Researcher: Which surface does this nanobody cover on its target, a YHS domain-containing protein from Verrucomicrobiota?

Target: MKLLYSLLLTLFLSCTLFSEEETCALMIGDEIDPEEYSELLGKKIYFCCGSCVKAFDSNQAYYIKALPALAKKFSATEQKKLGVDKIKLLDQRFCPIYPERVVNPNSKSVEYKGKKIYFWSSSALRRWDRDPEKYFKEAFEKGHLPQFK

Starting nanobody: QVQLQESGGGLVQAGGSLRLSCAASGRNLDVIKMGWYRQAPGKEREFVATIDRPGRTKYADSVKGRFTISRDNAKNTVYLQMNSLKPEDTAVYYCAARVLIINGTTYETKLIDYWGQGTQVTVSS

The predicted pose of the binder on its target:
């Protein structure tokens, strides 16, 4: 078992497209950077970049509730202490321009067709502004804008 | 089904240049990362370069400064500009793409990796 299991694991890993390192919870699929972290309740939580650290630090309870990968790092008692049980999630989870990026209530937003749409960054919003109808259609078809029927 | 098609390989003299291209086909794809890997005869497949959707890049040390990765998000296409080519760059070059799938009902996410068939690059002395 040990030698055969080890050989199969090695072959599988050598065929993987990208690193199997822990990935960023806020930018799904991006590798963590050991220099980019937040400290919370005695734990270091690593992210891929400074923008993710800032977003998490300003929205800790929100992201812990929204993201199972972060929720796993905290006990039920710790989550209650952080106020996670009192958080109301947005209907929208992902940025329509960069769908791997998880938005939060403090993210930049616009009103479009009577509802708010949230964006990860100013650059995402600027890209949206170039063709809102196109990007709305794409994001809606992909299910990224569930606040619209 | 996502398919990747490489092009631009061939034979080139040492010191020369080549530009590889790879397009991901499929409707409404969320291609969050694309990259290039290579495999020389008798060797393991090795990382060459990756680029994410915003344009952040990573390179293997062996190609840094000589190769440039770029992408066109509208076409889901990745490029590898290879300059100052050396005989040791001879390999089959594989395009790779990481696609994000979001379940529209449960909002569960899945990352799926796709590989191209490869394109031969041969650098002669």
């Amino acid at each position: 078992m040990k030698l055969l299991y080890s050989l199969l694991l090695t072959l599988f890993l050598s065929c993987t497209l990208f690193s199997e390192e822990e990935t960023c919870a806020l930018m799904i699929g991006d590798e963590i950077d050991p220099e980019e972290y937040s400290e919370l309740l005695g734990k270091k939580i690593y992210f891929c970049c400074g923008s993710c650290v800032k977003a998490f630090d300003s929205n800790q309870a929100y992201y812990i509730k929204a993201l199972p990968a972060l929720a796993k790092k905290f006990s039920a008692t710790e989550q209650k202490k952080l106020g996670v049980d009192k958080i109301k999630l947005l209907d929208q989870r992902f940025c329509p321009i960069y769908p791997e990026r998880v938005v939060n209530p403090n993210s930049k937003s616009v009103e479009y067709k009577g509802k708010k749409i949230y964006f990860w960054s100013s650059s995402a919003l600027r890209r949206w502004d170039r063709d809102p109808e196109k990007y709305f259609k794409e994001a809606f078809e992909k299910g990224h804008l569930p606040q619209f029927k | 089904q996502v398919q990747l098609q490489e092009s631009g390989g061939g034979l080139v003299q040492a010191g020369g240049s080549l530009r590889l291209s790879c397009a991901a086909s499929g409707r409404n794809l969320d291609v969050i990362k694309m990259g290039w890997y290579r495999q020389a005869p008798g060797k393991e497949r090795e990382f060459v370069a990756t680029i994410d959707r915003p344009g952040r890049t990573k390179y293997a040390d062996s190609v840094k400064g000589r190769f440039t990765i770029s992408r066109d998000n509208a076409k889901n296409t990745v490029y590898l500009q290879m300059n100052s080519l050396k005989p040791e760059d001879t390999a089959v070059y594989y395009c790779a793409a990481r696609v994000l799938i979001i379940n529209g009902t449960t909002y569960e996410t899945k990352l799926i990796d796709y590989w191209g068939q490869g394109t031969q690059v041969t650098v002669s002395s």

Modeller: Mostly loops, which offer hydrophobic L17, F18, F94 and P99 alongside charged D30, E31 and E100, with K142 on a helix. Numbering is sequential along each chain, not by an antibody scheme. The structures are predicted, and every outcome is computed from their interfaces rather than measured. Each mutant is compared with the reference, the best design so far.

Researcher: What do the binder substitutions P54F, R98L, I101Y and G104T do?

Modeller: Predicted affinity is about unchanged. F54 rests against target M27 and R101, L98 keeps target F18, and T104 reaches target G143. Lost packing around target P99 and K142 may offset the additions.

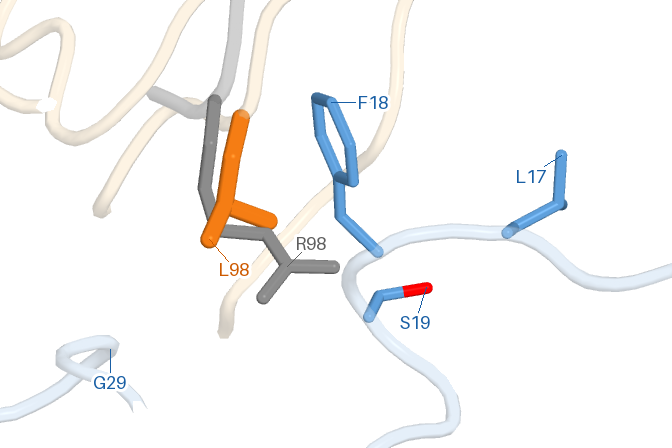
R98L with target L17, F18, S19 and G29, the old side chain in gray, the new in orange and the target in blue. These views use one predicted model apiece and draw its polar contacts as dashes; only those that persist from model to model count as bonds in the text.

Researcher: And L29E with P54W?

Modeller: The predicted effect is neutral. E29, like the leucine, only grazes target K142. The large W54 ring reaches target I97, Y98 and R127, but binder D30 and K33 lose packing.

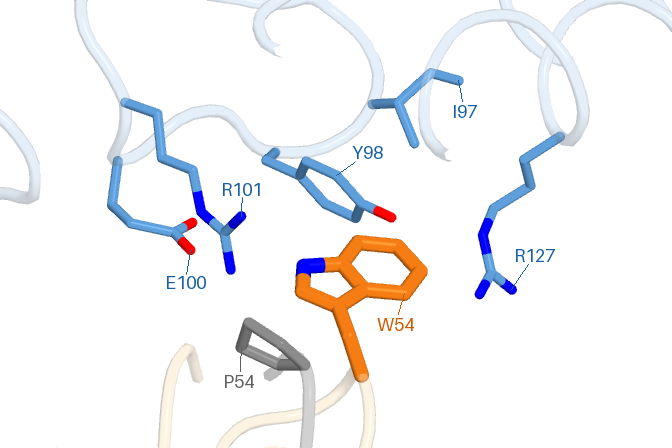
P54W with target I97, Y98 and R127.

Researcher: What about N28S, I32T, D52F and R53L?

Modeller: Predicted affinity decreases. In the reference, binder N28 meets target K142, I32 meets target E100, and R53 lies against target Y98 and P99. Shorter side chains may weaken that support, but the mutant cannot be placed reliably.

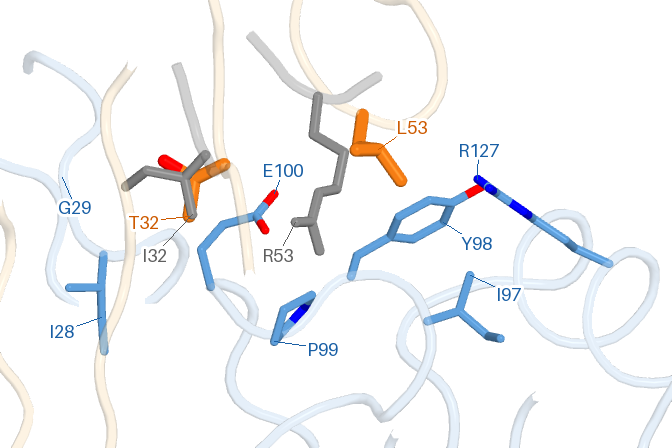
R53L and I32T with target Y98, P99 and E100.

Researcher: How do L29W, D30Q, I32Y and K33N fare in CDR1?

Modeller: They bring a large predicted loss, with no dependable pose. Binder D30 had a salt bridge to target K142 and a hydrogen bond to target H144, while binder K33 touched target F18. Removing both charges and adding two rings leaves several possible causes.

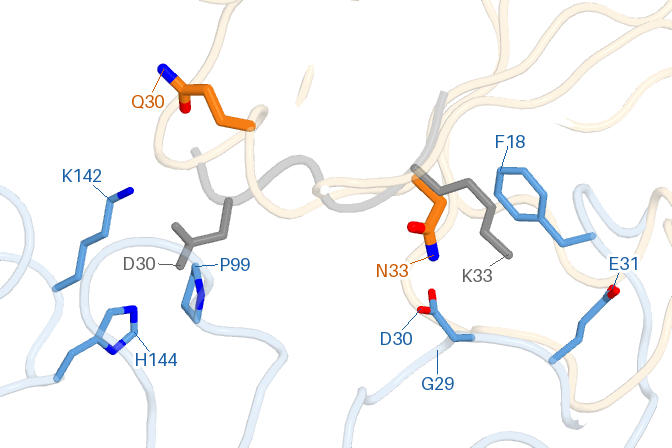
K33N and D30Q laid onto the reference pose, with target F18, K142 and H144.

Researcher: Just I32W and K33R?

Modeller: The pair is expected to hurt badly. Its placement is uncertain, but arginine preserves the charge, so size or shape may matter where the original residues met target E100 and F18.

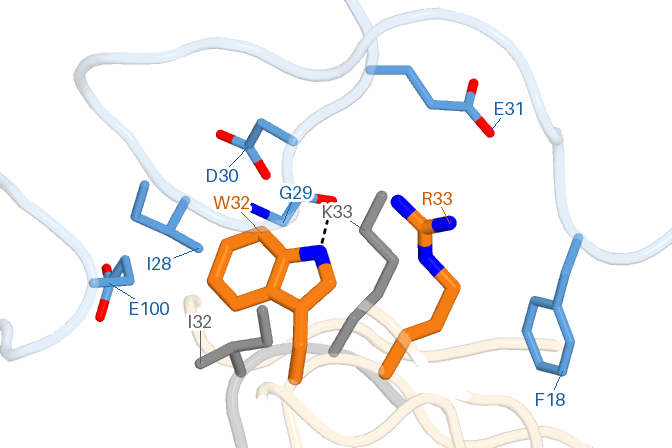
I32W and K33R with target F18 and E100.

Researcher: What happens with R53S and R98L?

Modeller: The mutant is about level by the score. S53 trades packing against target Y98 and P99 for a hydrogen bond to target E100. L98 leaves target F18, and binder W115 leaves target L17, possibly cancelling any benefit.

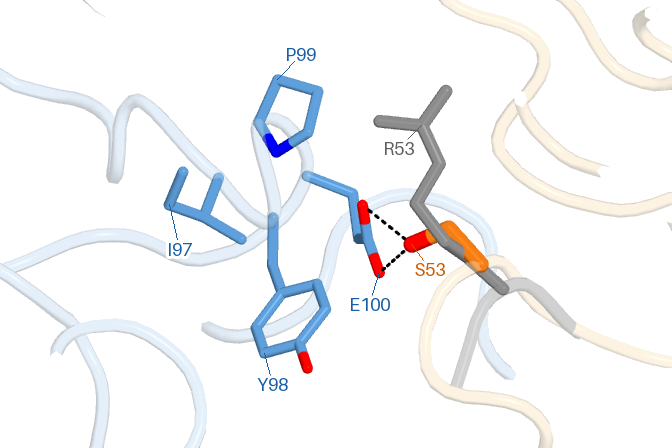
R53S with target Y98, P99 and E100.

Researcher: And R53Y, A96F, I102V and D113E?

Modeller: Predicted affinity hardly moves. The pose shifts, with F96 and E113 giving up contacts to target L17 and F18, while binder K33 gains a salt bridge to target D30. V102, still branched and hydrophobic, retains target F94 and H144.

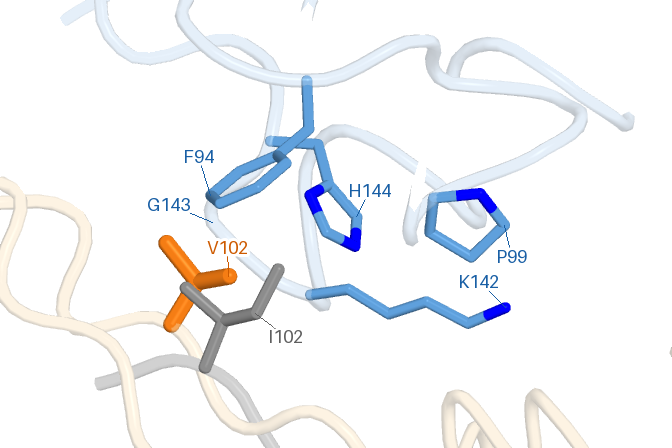
I102V with target F94 and H144.

Researcher: What of D30R, T50G, L100N and Y114F?

Modeller: The predicted effect is strongly negative, and no trustworthy pose emerges. R30 may repel target K142, the aspartate's former partner, while polar N100 may poorly replace leucine against target P99 and E100.

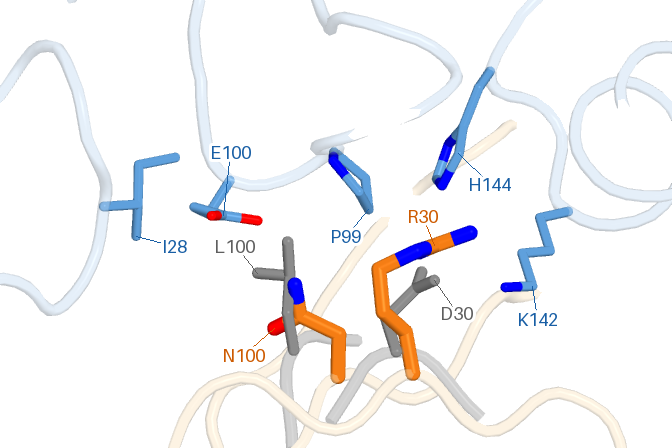
D30R and L100N laid onto the reference pose, with target P99, E100 and K142.

Researcher: How does D30N with D113T compare?

Modeller: It is expected neither to help nor to hurt. N30 keeps target P99 but loses the links to target K142 and H144, so that salt bridge appears dispensable here. T113 touches target F18 as the aspartate did.

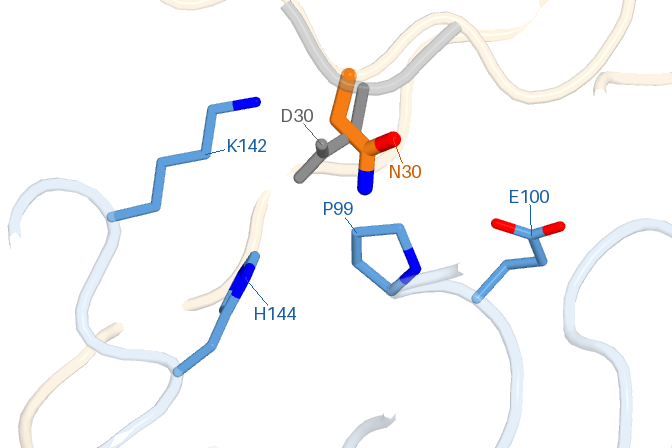
D30N with target P99, K142 and H144.

Researcher: What about R98W and L100Y in CDR3?

Modeller: Predicted affinity decreases sharply. The original side chains fit against target F18, P99 and E100. Two rigid rings may crowd this region, though the pose is too uncertain to tell.

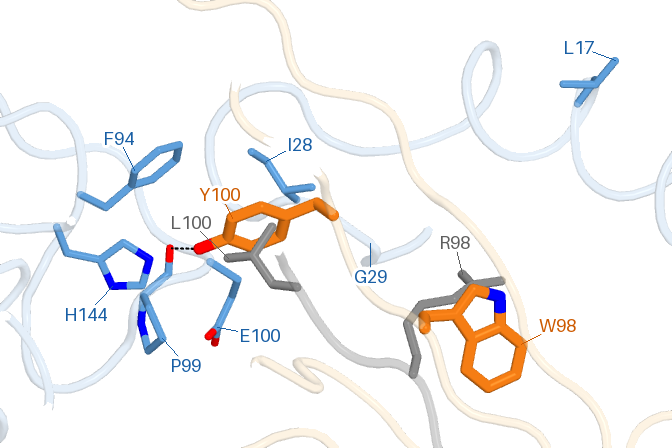
L100Y and R98W with target G29, P99 and E100.

Researcher: And D30L, R53Y, R56Y and Y114V?

Modeller: That mutant is inferior by the score and lacks a reliable placement. It removes the charges behind two salt bridges, binder D30 to target K142 and binder R56 to target D30, which may be costly together.

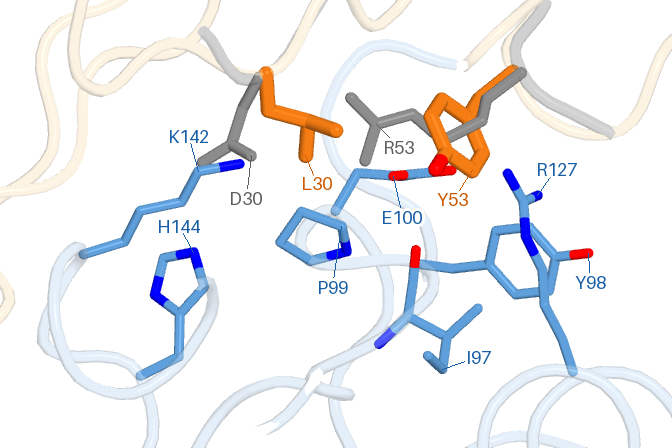
D30L and R53Y laid onto the reference pose, with target Y98, P99 and K142.

Researcher: What does K33N with R53F give?

Modeller: A predicted loss, with the new contacts unresolved. Asparagine may be too short to replace lysine against target F18, but phenylalanine could also fit poorly where arginine met target Y98 and P99.

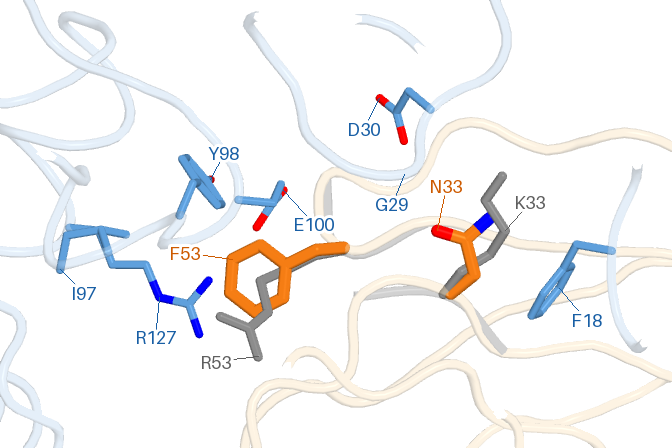
R53F and K33N laid onto the reference pose, with target F18 and Y98.

Researcher: And R53S with G104V?

Modeller: The predicted effect is positive, making this the new reference. S53 again exchanges arginine's packing for a hydrogen bond to target E100, and V104 reaches target G143 where glycine had no steady partner. R53S was neutral alongside R98L, so the benefit may depend on the combination.

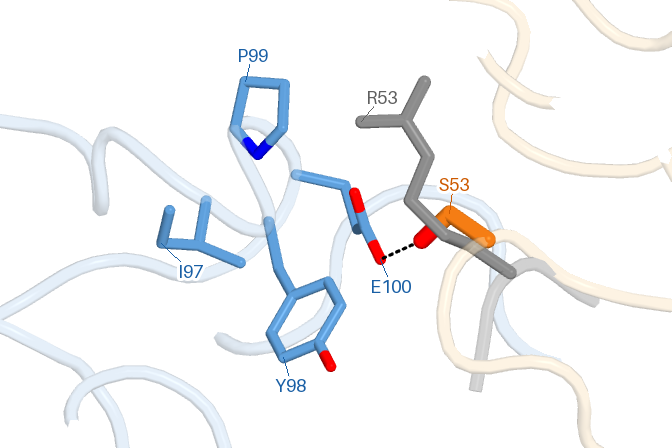
R53S with target Y98, P99 and E100.

Researcher: On that background, what do D30S and I102A do?

Modeller: They are expected to hurt considerably. S30 keeps the hydrogen bond to target H144 but loses the salt bridge and its contact with target P99. A102 touches target G143 instead of F94. Since D30N was tolerated without the bridge, lost hydrophobic packing is a plausible cause.

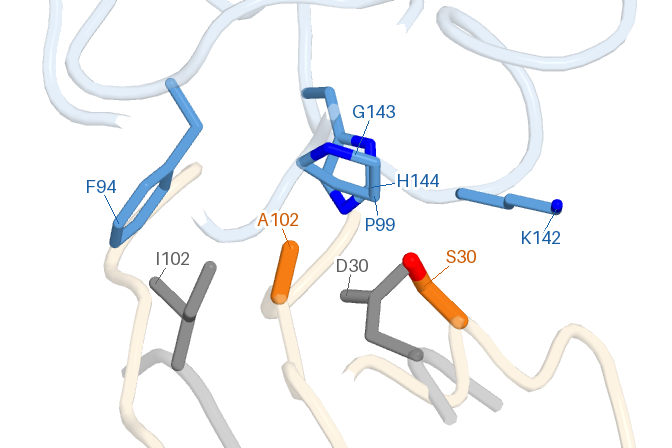
D30S and I102A with target F94, K142 and H144.

Researcher: What about P54M, R98L, T109V and D113T?

Modeller: Predicted affinity increases, and all four join the reference. The pose shifts, and binder position 54 moves from target Y98 to M27. L98 forgoes arginine's backbone hydrogen bonds but, like T113, stays against target F18, while V109 keeps target F94. Uncharged side chains may suit these hydrophobic partners. Binder R27 also gains a salt bridge to target E141, and binder N28 a hydrogen bond to the backbone of target E138. No single substitution can take the credit.

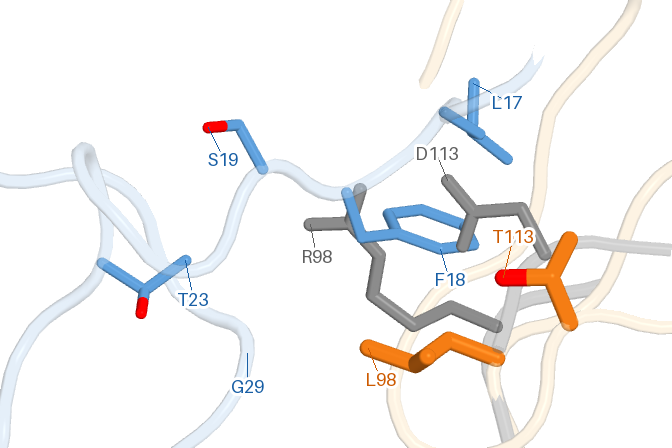
R98L and D113T with target L17, F18 and G29.

Researcher: And D52N, S53F, I102T and Y107I?

Modeller: The mutant is far inferior by the score. N52 turns a close approach of like charges into a hydrogen bond with target D30. However, F53 loses the hydrogen bond to target E100, T102 loses target F94 and H144, and I107 loses target G143 and K149. Those losses probably outweigh the relief.

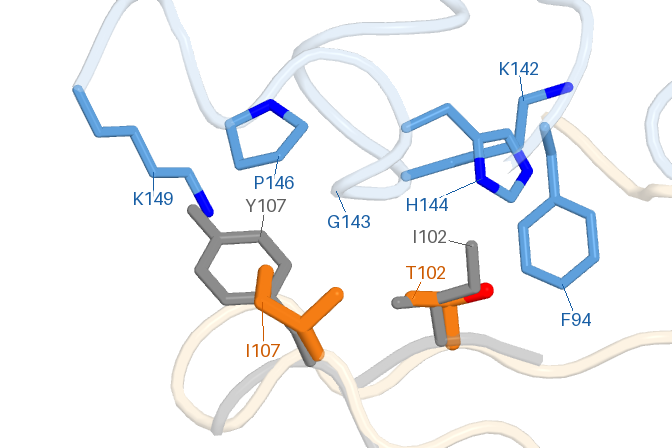
I102T and Y107I with target F94, G143, H144, P146 and K149.

Researcher: Which design is best overall?

Modeller: The one carrying R53S, P54M, R98L, G104V, T109V and D113T. It shows a large predicted gain over the start, with moderate confidence in its interface.

Final nanobody: QVQLQESGGGLVQAGGSLRLSCAASGRNLDVIKMGWYRQAPGKEREFVATIDSMGRTKYADSVKGRFTISRDNAKNTVYLQMNSLKPEDTAVYYCAALVLIINVTTYEVKLITYWGQGTQVTVSS

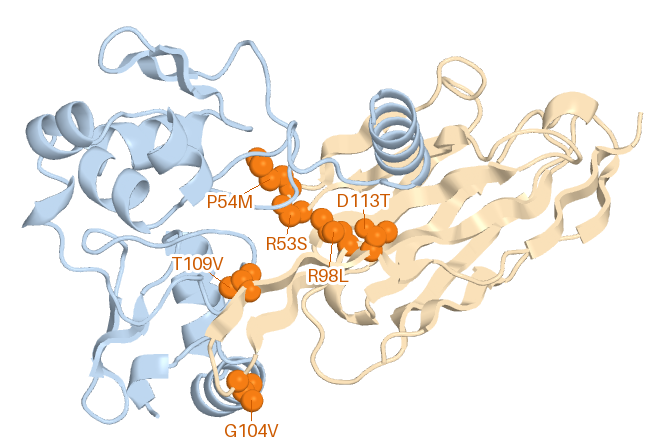
The final complex, with the target pale blue, the binder pale orange and side chains that differ from the start as orange spheres.

Researcher: What does this target want from a binder?

Modeller: The predictions favor moderately sized hydrophobic side chains in CDR3: L100, I102 and V109 against target F94, and L111 against target I28. At binder 102, valine is tolerated, whereas alanine and threonine both lose target F94 in much poorer mutants. Binder K33, L98 and T113 gather around target F18, framework Y37 covers target L17, and binder M54 meets target M27.

Around that packing, they favor polar partners: small binder S53 for target E100, binder D30 for target K142 and H144, and positively charged binder R27 and K58 for target E141 and E31. Asparagine is also tolerated at binder 30.

They argue against replacing binder I32 or K33, reversing the charge at binder 30, or placing large rings at binder 98 and 100 together. Each warning comes from combined substitutions, so the cost at any one position remains an inference.